# Designing a nanobody against a Mesorhizobium DUF930 protein

The target is a DUF930 domain-containing protein from an unclassified Mesorhizobium.

Target sequence: MEIPTEEEARASLQAAKPSDWPNLQLSLGQCDKDTLGPGVRCAVDVTYDGLGGQKKRQSIVGFFKTPSGWMASLYQ

Starting nanobody, numbered sequentially along the chain: QVQLVESGGGLVQAGDSLRLSCAASGRTDSLLFMGWFRQAPGKERERVASIILADGSTDYADSVKGRFTISRDNAKRTLYLQMNTLKPEDTAVYYCAANSRDFNWYWGQGTQVTVSS

Computed backbone of the complex, before any changes:
Amino acid sequence: MEIPTEEEARASLQAAKPSDWPNLQLSLGQCDKDTLGPGVRCAVDVTYDGLGGQKKRQSIVGFFKTPSGWMASLYQ
Amino acid sequence: QVQLVESGGGLVQAGDSLRLSCAASGRTDSLLFMGWFRQAPGKERERVASIILADGSTDYADSVKGRFTISRDNAKRTLYLQMNTLKPEDTAVYYCAANSRDFNWYWGQGTQVTVSS
């Protein structure tokens, strides 16, 4: 089971919606084989600049690899 | 705005083949990947097969490897599932699904496949 590095995960999530995540930081939690998408499903902790200051949240993200790199889809 | 409509389900005998189709319409240019899912009575929905639209690469559940083939006709905007050597355990409602770069999921209404012994 291939898992993205934290920088690959950060960059792929940033690229999915480039303007939604000012100063995005990401920490990978547990990853398992994705039962929805074609890769892995990971718990992540994200930090970014939002309205009213820095935002922190826990999310579930699907990551899958393509020839041009990792891609991400935010599940929750 | 993506609509998915499945067809091709039915009642067949063990060992038979069946081909499911999924017609996609709407803003299909935003889709990242598509897949086939199934749900049997009393069980959770499970992914059967998926295809990444950027490069055509596929993935399959272990229970269907070597028997099922996912494919896509880009010109017709249609996703297929060729199901060979069907078993009673394959009995389920089969759903077509797609995921978009906007993080939206789209699901079809489902098509029943029943495999009798």

All structures and binding effects here are predicted by computer, not measured in a laboratory.

## Trial 1

The binder takes aspartate in place of Ala54, valine in place of Asp55 and phenylalanine in place of Trp105. Predicted affinity decreases sharply, and the model cannot place the variant reliably. In the baseline (the starting design), Ala54 has no steady contact, Asp55 rests on target Pro67, and Trp105 covers target Leu36 and Tyr75. A smaller ring may cover that pair poorly, but any of the changes could be responsible.

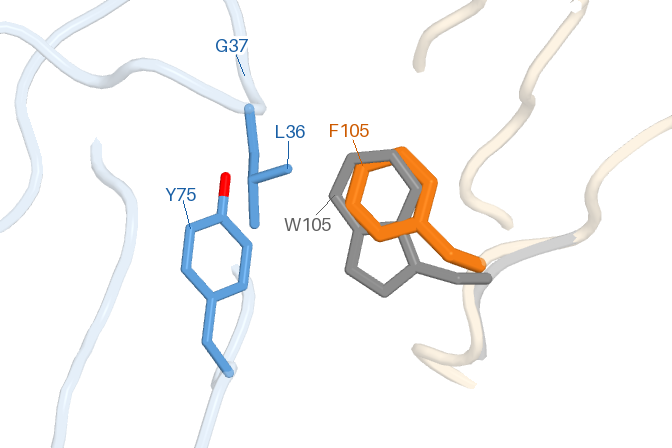
Phenylalanine in place of Trp105, overlaid on the baseline pose near target Leu36 and Tyr75, with the old side chain gray, the new one orange and target residues blue. The close-ups each come from a single predicted structure, whose polar contacts are dashed; the text follows the consensus of the predictions, so the two can differ.

## Trial 2

Tyrosine in place of Phe33, glutamate in place of Ser50 and phenylalanine in place of Ile52 are predicted to weaken binding greatly. Binder Phe33 and Ile52 share target Pro38 and Phe64, Phe33 also meets Gly37, and Ser50 just grazes Pro38. Added bulk and charge probably suit this nonpolar patch badly, though no dependable structure emerges to show it.

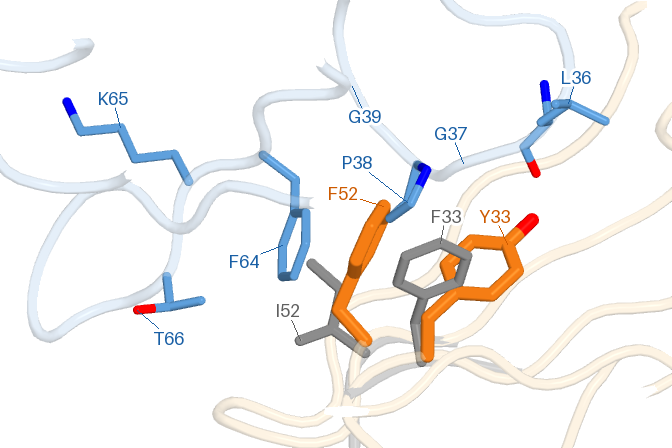
Tyrosine in place of Phe33 and phenylalanine in place of Ile52, overlaid on the baseline pose near target Pro38 and Phe64.

## Trial 3

With methionine in place of Ile52 and alanine in place of Asp59, the nanobody is much less likely to bind, by the model. Methionine is nonpolar but lacks isoleucine's branched shape, which may matter against target Pro38 and Phe64. Alanine removes a negative charge at the fringe of target Lys33. Either could be costly.

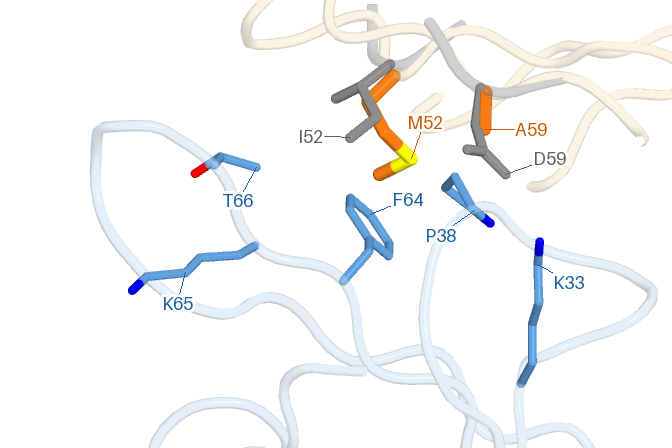
Methionine in place of Ile52 and alanine in place of Asp59, overlaid on the baseline pose near target Lys33, Pro38 and Phe64.

## Trial 4

Isoleucine in place of Phe33, tryptophan in place of Ile52 and tyrosine in place of Phe103 are together predicted to be very harmful. The first two reshape the side chains facing target Pro38 and Phe64. The third adds a hydroxyl in CDR3, where Phe103 lies between the target's Ala16 and Lys17 and its strand residues Ser73 and Leu74. With both patches altered, the cause remains open.

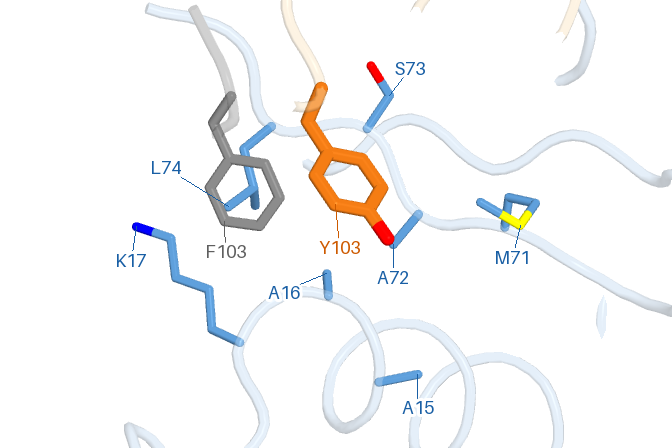
Tyrosine in place of Phe103, with target Ala16, Lys17, Ser73 and Leu74.

## Trial 5

Serine in place of Asp55 is predicted to weaken binding severely, leaving the binder's position uncertain. This CDR2 aspartate only leans on Pro67 in a target loop, a contact that does not explain so large an effect.

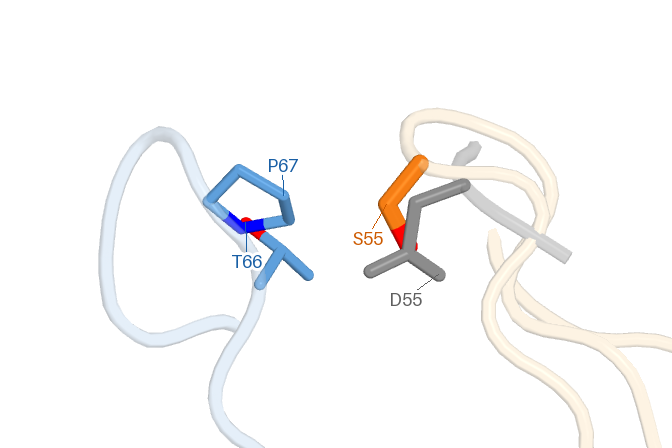
Serine in place of Asp55, beside target Thr66 and Pro67.

## Trial 6

Methionine in place of Phe33, proline in place of Asp102 and valine in place of Phe103 bring a steep decrease in predicted affinity. Both aromatic rings are lost, and valine may be too short to span the gap from target Ala16 to Leu74. Binder Asp102 only brushes target Lys17, but proline could also constrain the CDR3 backbone.

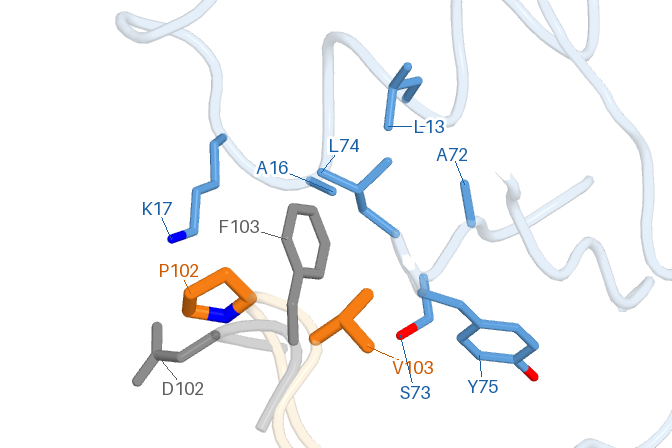
Valine in place of Phe103 and proline in place of Asp102, overlaid on the baseline pose near target Ala16, Lys17 and Leu74.

## Trial 7

Given valine in place of Ser50, threonine in place of Asp55 and aspartate in place of Phe103, the design is far less likely to bind, by the model. The CDR2 changes sit beside target Pro38 and Pro67. Aspartate is a plausible culprit, since burying a charge against target Ala16 and Leu74 would be costly, but it is not tested alone.

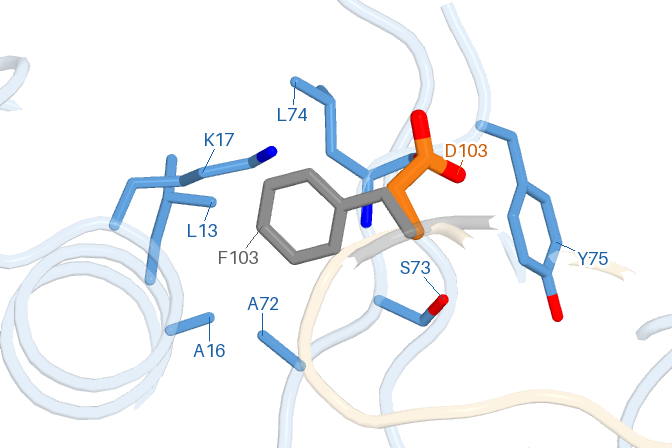
Aspartate in place of Phe103, amid target Ala16, Lys17, Ser73 and Leu74.

## Trial 8

Isoleucine in place of Leu32 and glutamine in place of Phe103 are predicted to do great harm. Binder Leu32, in CDR1, touches target Phe64, and isoleucine preserves its nonpolar character. Glutamine is the larger chemical departure, and its polar amide may be a poor substitute for a ring against target Leu74.

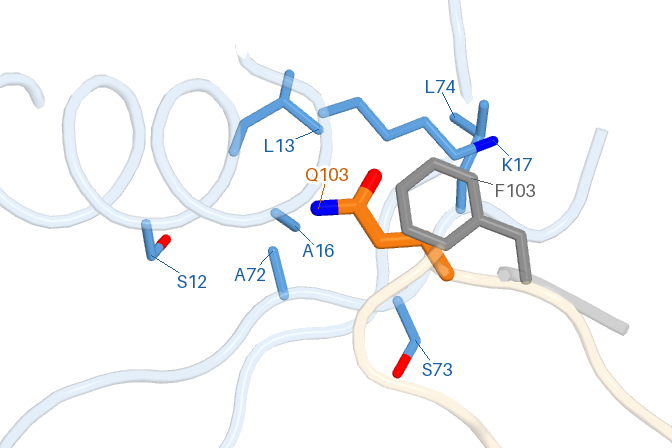
Glutamine in place of Phe103, near target Leu13, Ala16 and Leu74.

## Trial 9

Arginine in place of Leu32, threonine in place of Ser50 and methionine in place of Phe103 are predicted to be harmless, with affinity about unchanged. Met103 keeps phenylalanine's contacts, suggesting that a long nonpolar chain can serve here. Arg32 leaves target Phe64 for Met71 and a hydrogen bond to the Ala72 backbone, while Thr50 grazes Phe64.

The binder also shifts: its Phe33 trades target Gly37 and Pro38 for Met71, and its Phe37 trades target Leu36 for Pro38 and Phe64. Gains and losses apparently cancel, and the starting design remains the baseline.

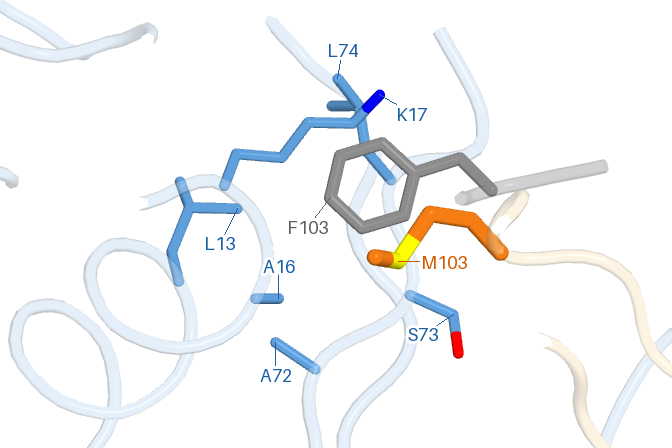
Methionine in place of Phe103, with target Ala16, Lys17, Ser73 and Leu74.

## Trial 10

With aspartate in place of Phe33, predicted affinity decreases drastically and no convincing complex forms. This single change points to the value of the ring lying across target Gly37, Pro38 and Phe64. A short, charged side chain presumably cannot cover that surface and finds no partner there for its charge.

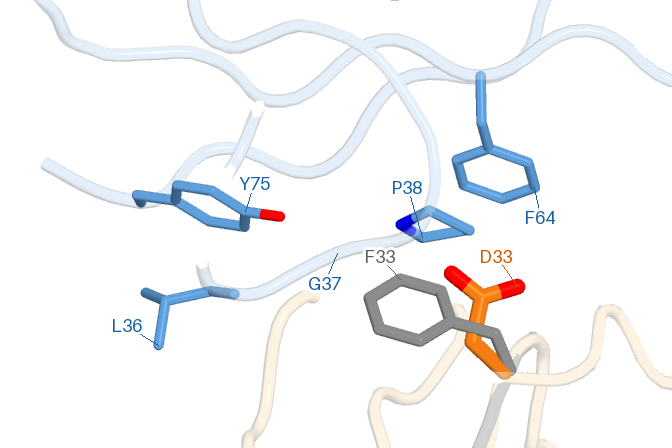
Aspartate in place of Phe33, overlaid on the baseline pose near target Gly37, Pro38 and Phe64.

## Trial 11

Isoleucine in place of Leu32, valine in place of Ser50 and serine in place of Asp55 are predicted to strengthen binding. Ile32 keeps target Phe64 and adds Met71. Val50 sits against target Gly37 and Pro38, where serine hardly reached, and Ser55 stays on Pro67.

Fuller nonpolar packing is a likely reason. Serine at 55 was predicted to be very harmful alone, so its effect evidently depends on the accompanying changes. All three enter the new baseline.

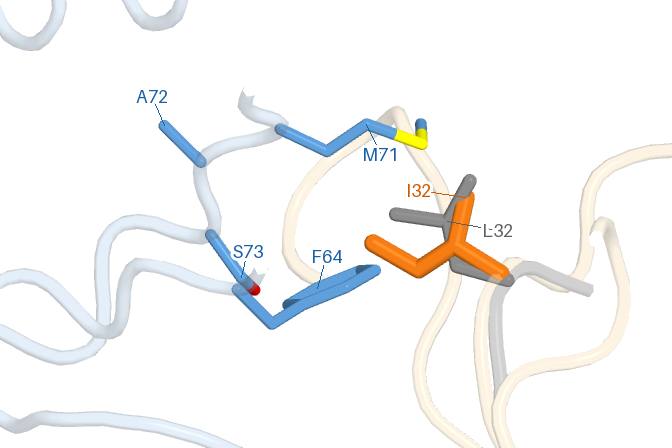
Isoleucine in place of Leu32, beside target Phe64 and Met71.

## Trial 12

Tyrosine in place of Arg101 makes the nanobody much less likely to bind, by the model. The arginine only skims target Ala16, so the contacts leave this result unexplained.

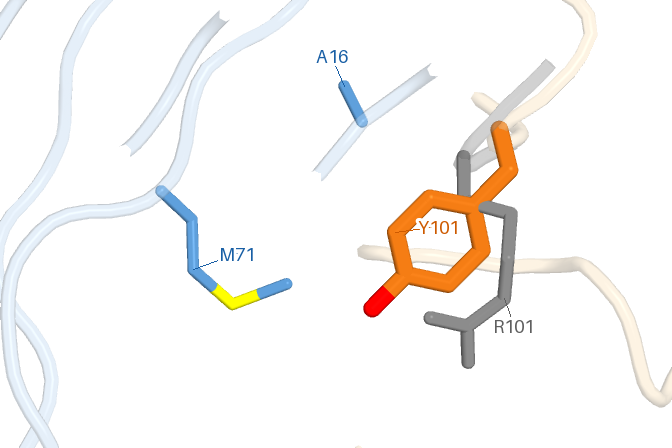
Tyrosine in place of Arg101, near target Ala16 and Met71.

## Trial 13

Arginine in place of Asn99 increases predicted affinity. The asparagine hydrogen-bonds to target Ser73. Arginine keeps that bond, adds one to the Leu74 backbone and lies against Tyr75. Its length and hydrogen-bond donors seem well matched to this target strand, and since it is the only change, it earns the credit. Arg99 joins the baseline.

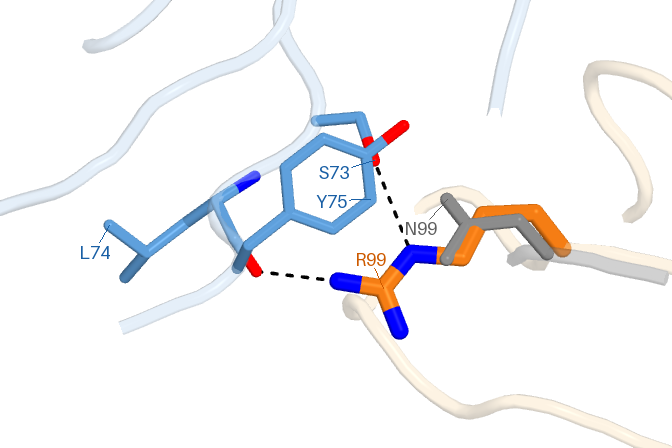
Arginine in place of Asn99, along target Ser73, Leu74 and Tyr75.

## Trial 14

Glycine in place of Ser55 and tryptophan in place of Phe103 are predicted to be helpful. Trp103 retains the baseline's contacts with target Leu13, Ala16, Lys17, Ser73 and Leu74, and adds a hydrogen bond to the Ala72 backbone. Its indole offers both a broad nonpolar face and an NH donor, which may explain the gain.

Gly55 nearly lets go of target Pro67, and binder Arg47 loses a contact with target Leu36. The two changes are not tested separately, and both pass into the baseline.

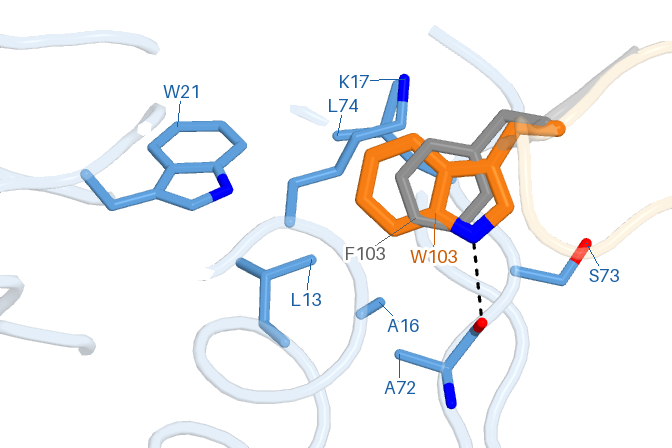
Tryptophan in place of Phe103, among target Leu13, Ala16, Lys17, Ala72 and Leu74.

## Trial 15

Serine in place of Asp59 and glutamate in place of Arg99 are predicted to weaken binding greatly. In this baseline Asp59 forms a salt bridge with target Lys33, which serine cannot make. Glutamate lacks arginine's reach and donor groups for the target strand from Ser73 to Tyr75. Both losses may contribute.

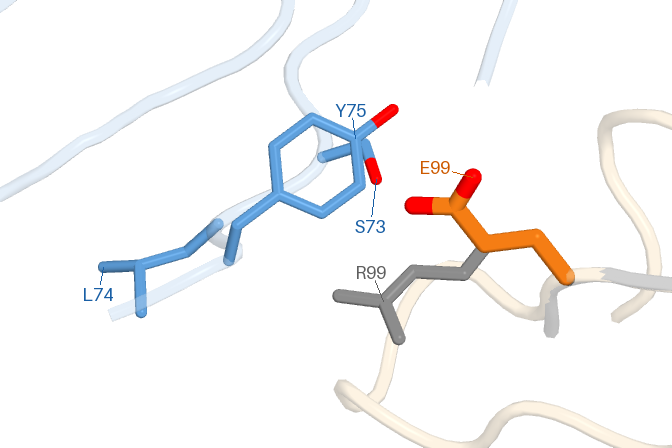
Glutamate in place of Arg99, overlaid on the baseline pose near target Ser73, Leu74 and Tyr75.

## Trial 16

Predicted affinity decreases steeply with glutamine in place of Phe33 and histidine in place of Gly55. Glutamine brings a polar group to target Pro38 and Phe64, probably a poor match even without a charge. Histidine adds bulk near target Pro67, and its share of the loss is unknown.

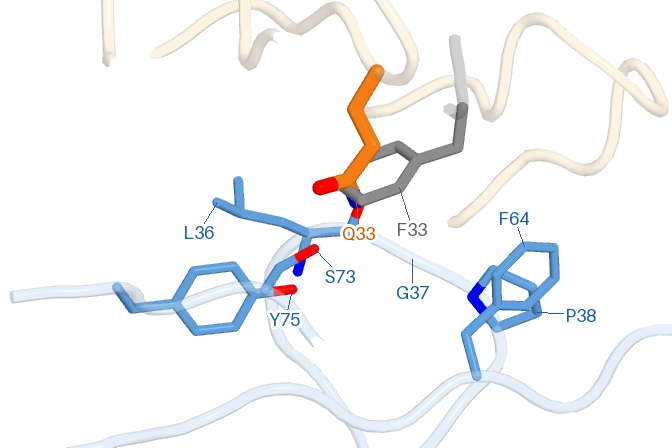
Glutamine in place of Phe33, near target Gly37, Pro38 and Phe64.

## Trial 17

Valine in place of Phe33 and valine in place of Ile52 are predicted to be very harmful. Both side chains stay nonpolar but shrink, probably leaving target Pro38 and Phe64 poorly covered. Size and shape appear to matter here as well as hydrophobicity.

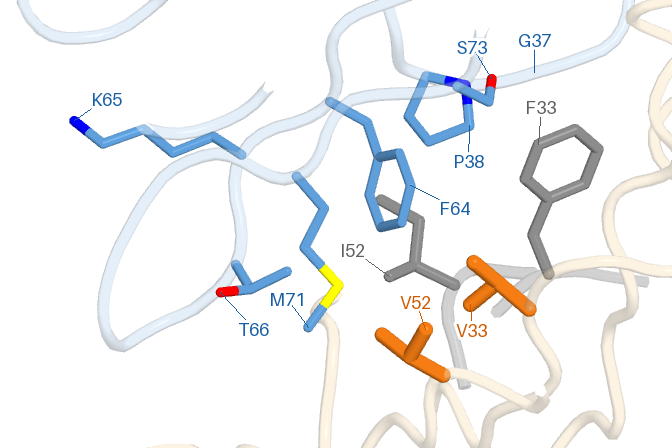
Valine in place of both Phe33 and Ile52, facing target Pro38 and Phe64.

## The final design and what the target wants

The best design comes from trial 14 and carries Ile32, Val50, Gly55, Arg99 and Trp103. It is predicted to bind far more strongly than the starting nanobody, with a confidently modelled interface.

Final sequence: QVQLVESGGGLVQAGDSLRLSCAASGRTDSLIFMGWFRQAPGKERERVAVIILAGGSTDYADSVKGRFTISRDNAKRTLYLQMNTLKPEDTAVYYCAARSRDWNWYWGQGTQVTVSS

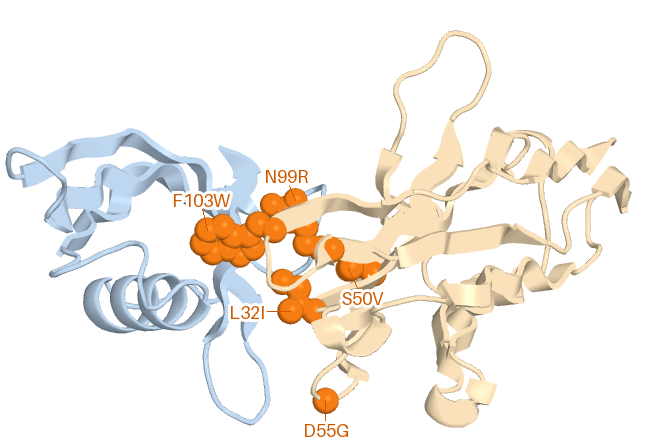
The final complex, with the target pale blue, the binder pale orange and side chains that differ from the start as orange spheres.

The predictions favor close nonpolar packing over target Gly37, Pro38, Phe64 and Met71, supplied by binder Ile32, Phe33, Val50 and Ile52. Every variant replacing Phe33 or Ile52 fares far worse, although only aspartate at 33 is tested alone. Binder Phe37 and Trp105 cover target Leu36, and Trp105 also meets Tyr75.

Between the target's helix at Leu13 and Ala16 and its strand from Ala72 to Tyr75, the predictions favor a large, mostly nonpolar side chain at binder position 103, with tryptophan adding a backbone hydrogen bond. They also favor a long donor, arginine, at 99. Binder Asp59 offers the opposite charge to target Lys33, which otherwise sits near the binder's positive Arg47 and Lys65.

The predictions argue against small or polar side chains at binder positions 33 and 103, and against tyrosine at 101 despite that position's slight contact. They also disfavor variants that lose Asp59 or put an acid at 99. Position 55 depends on context, so a change there needs judging together with the rest of the design.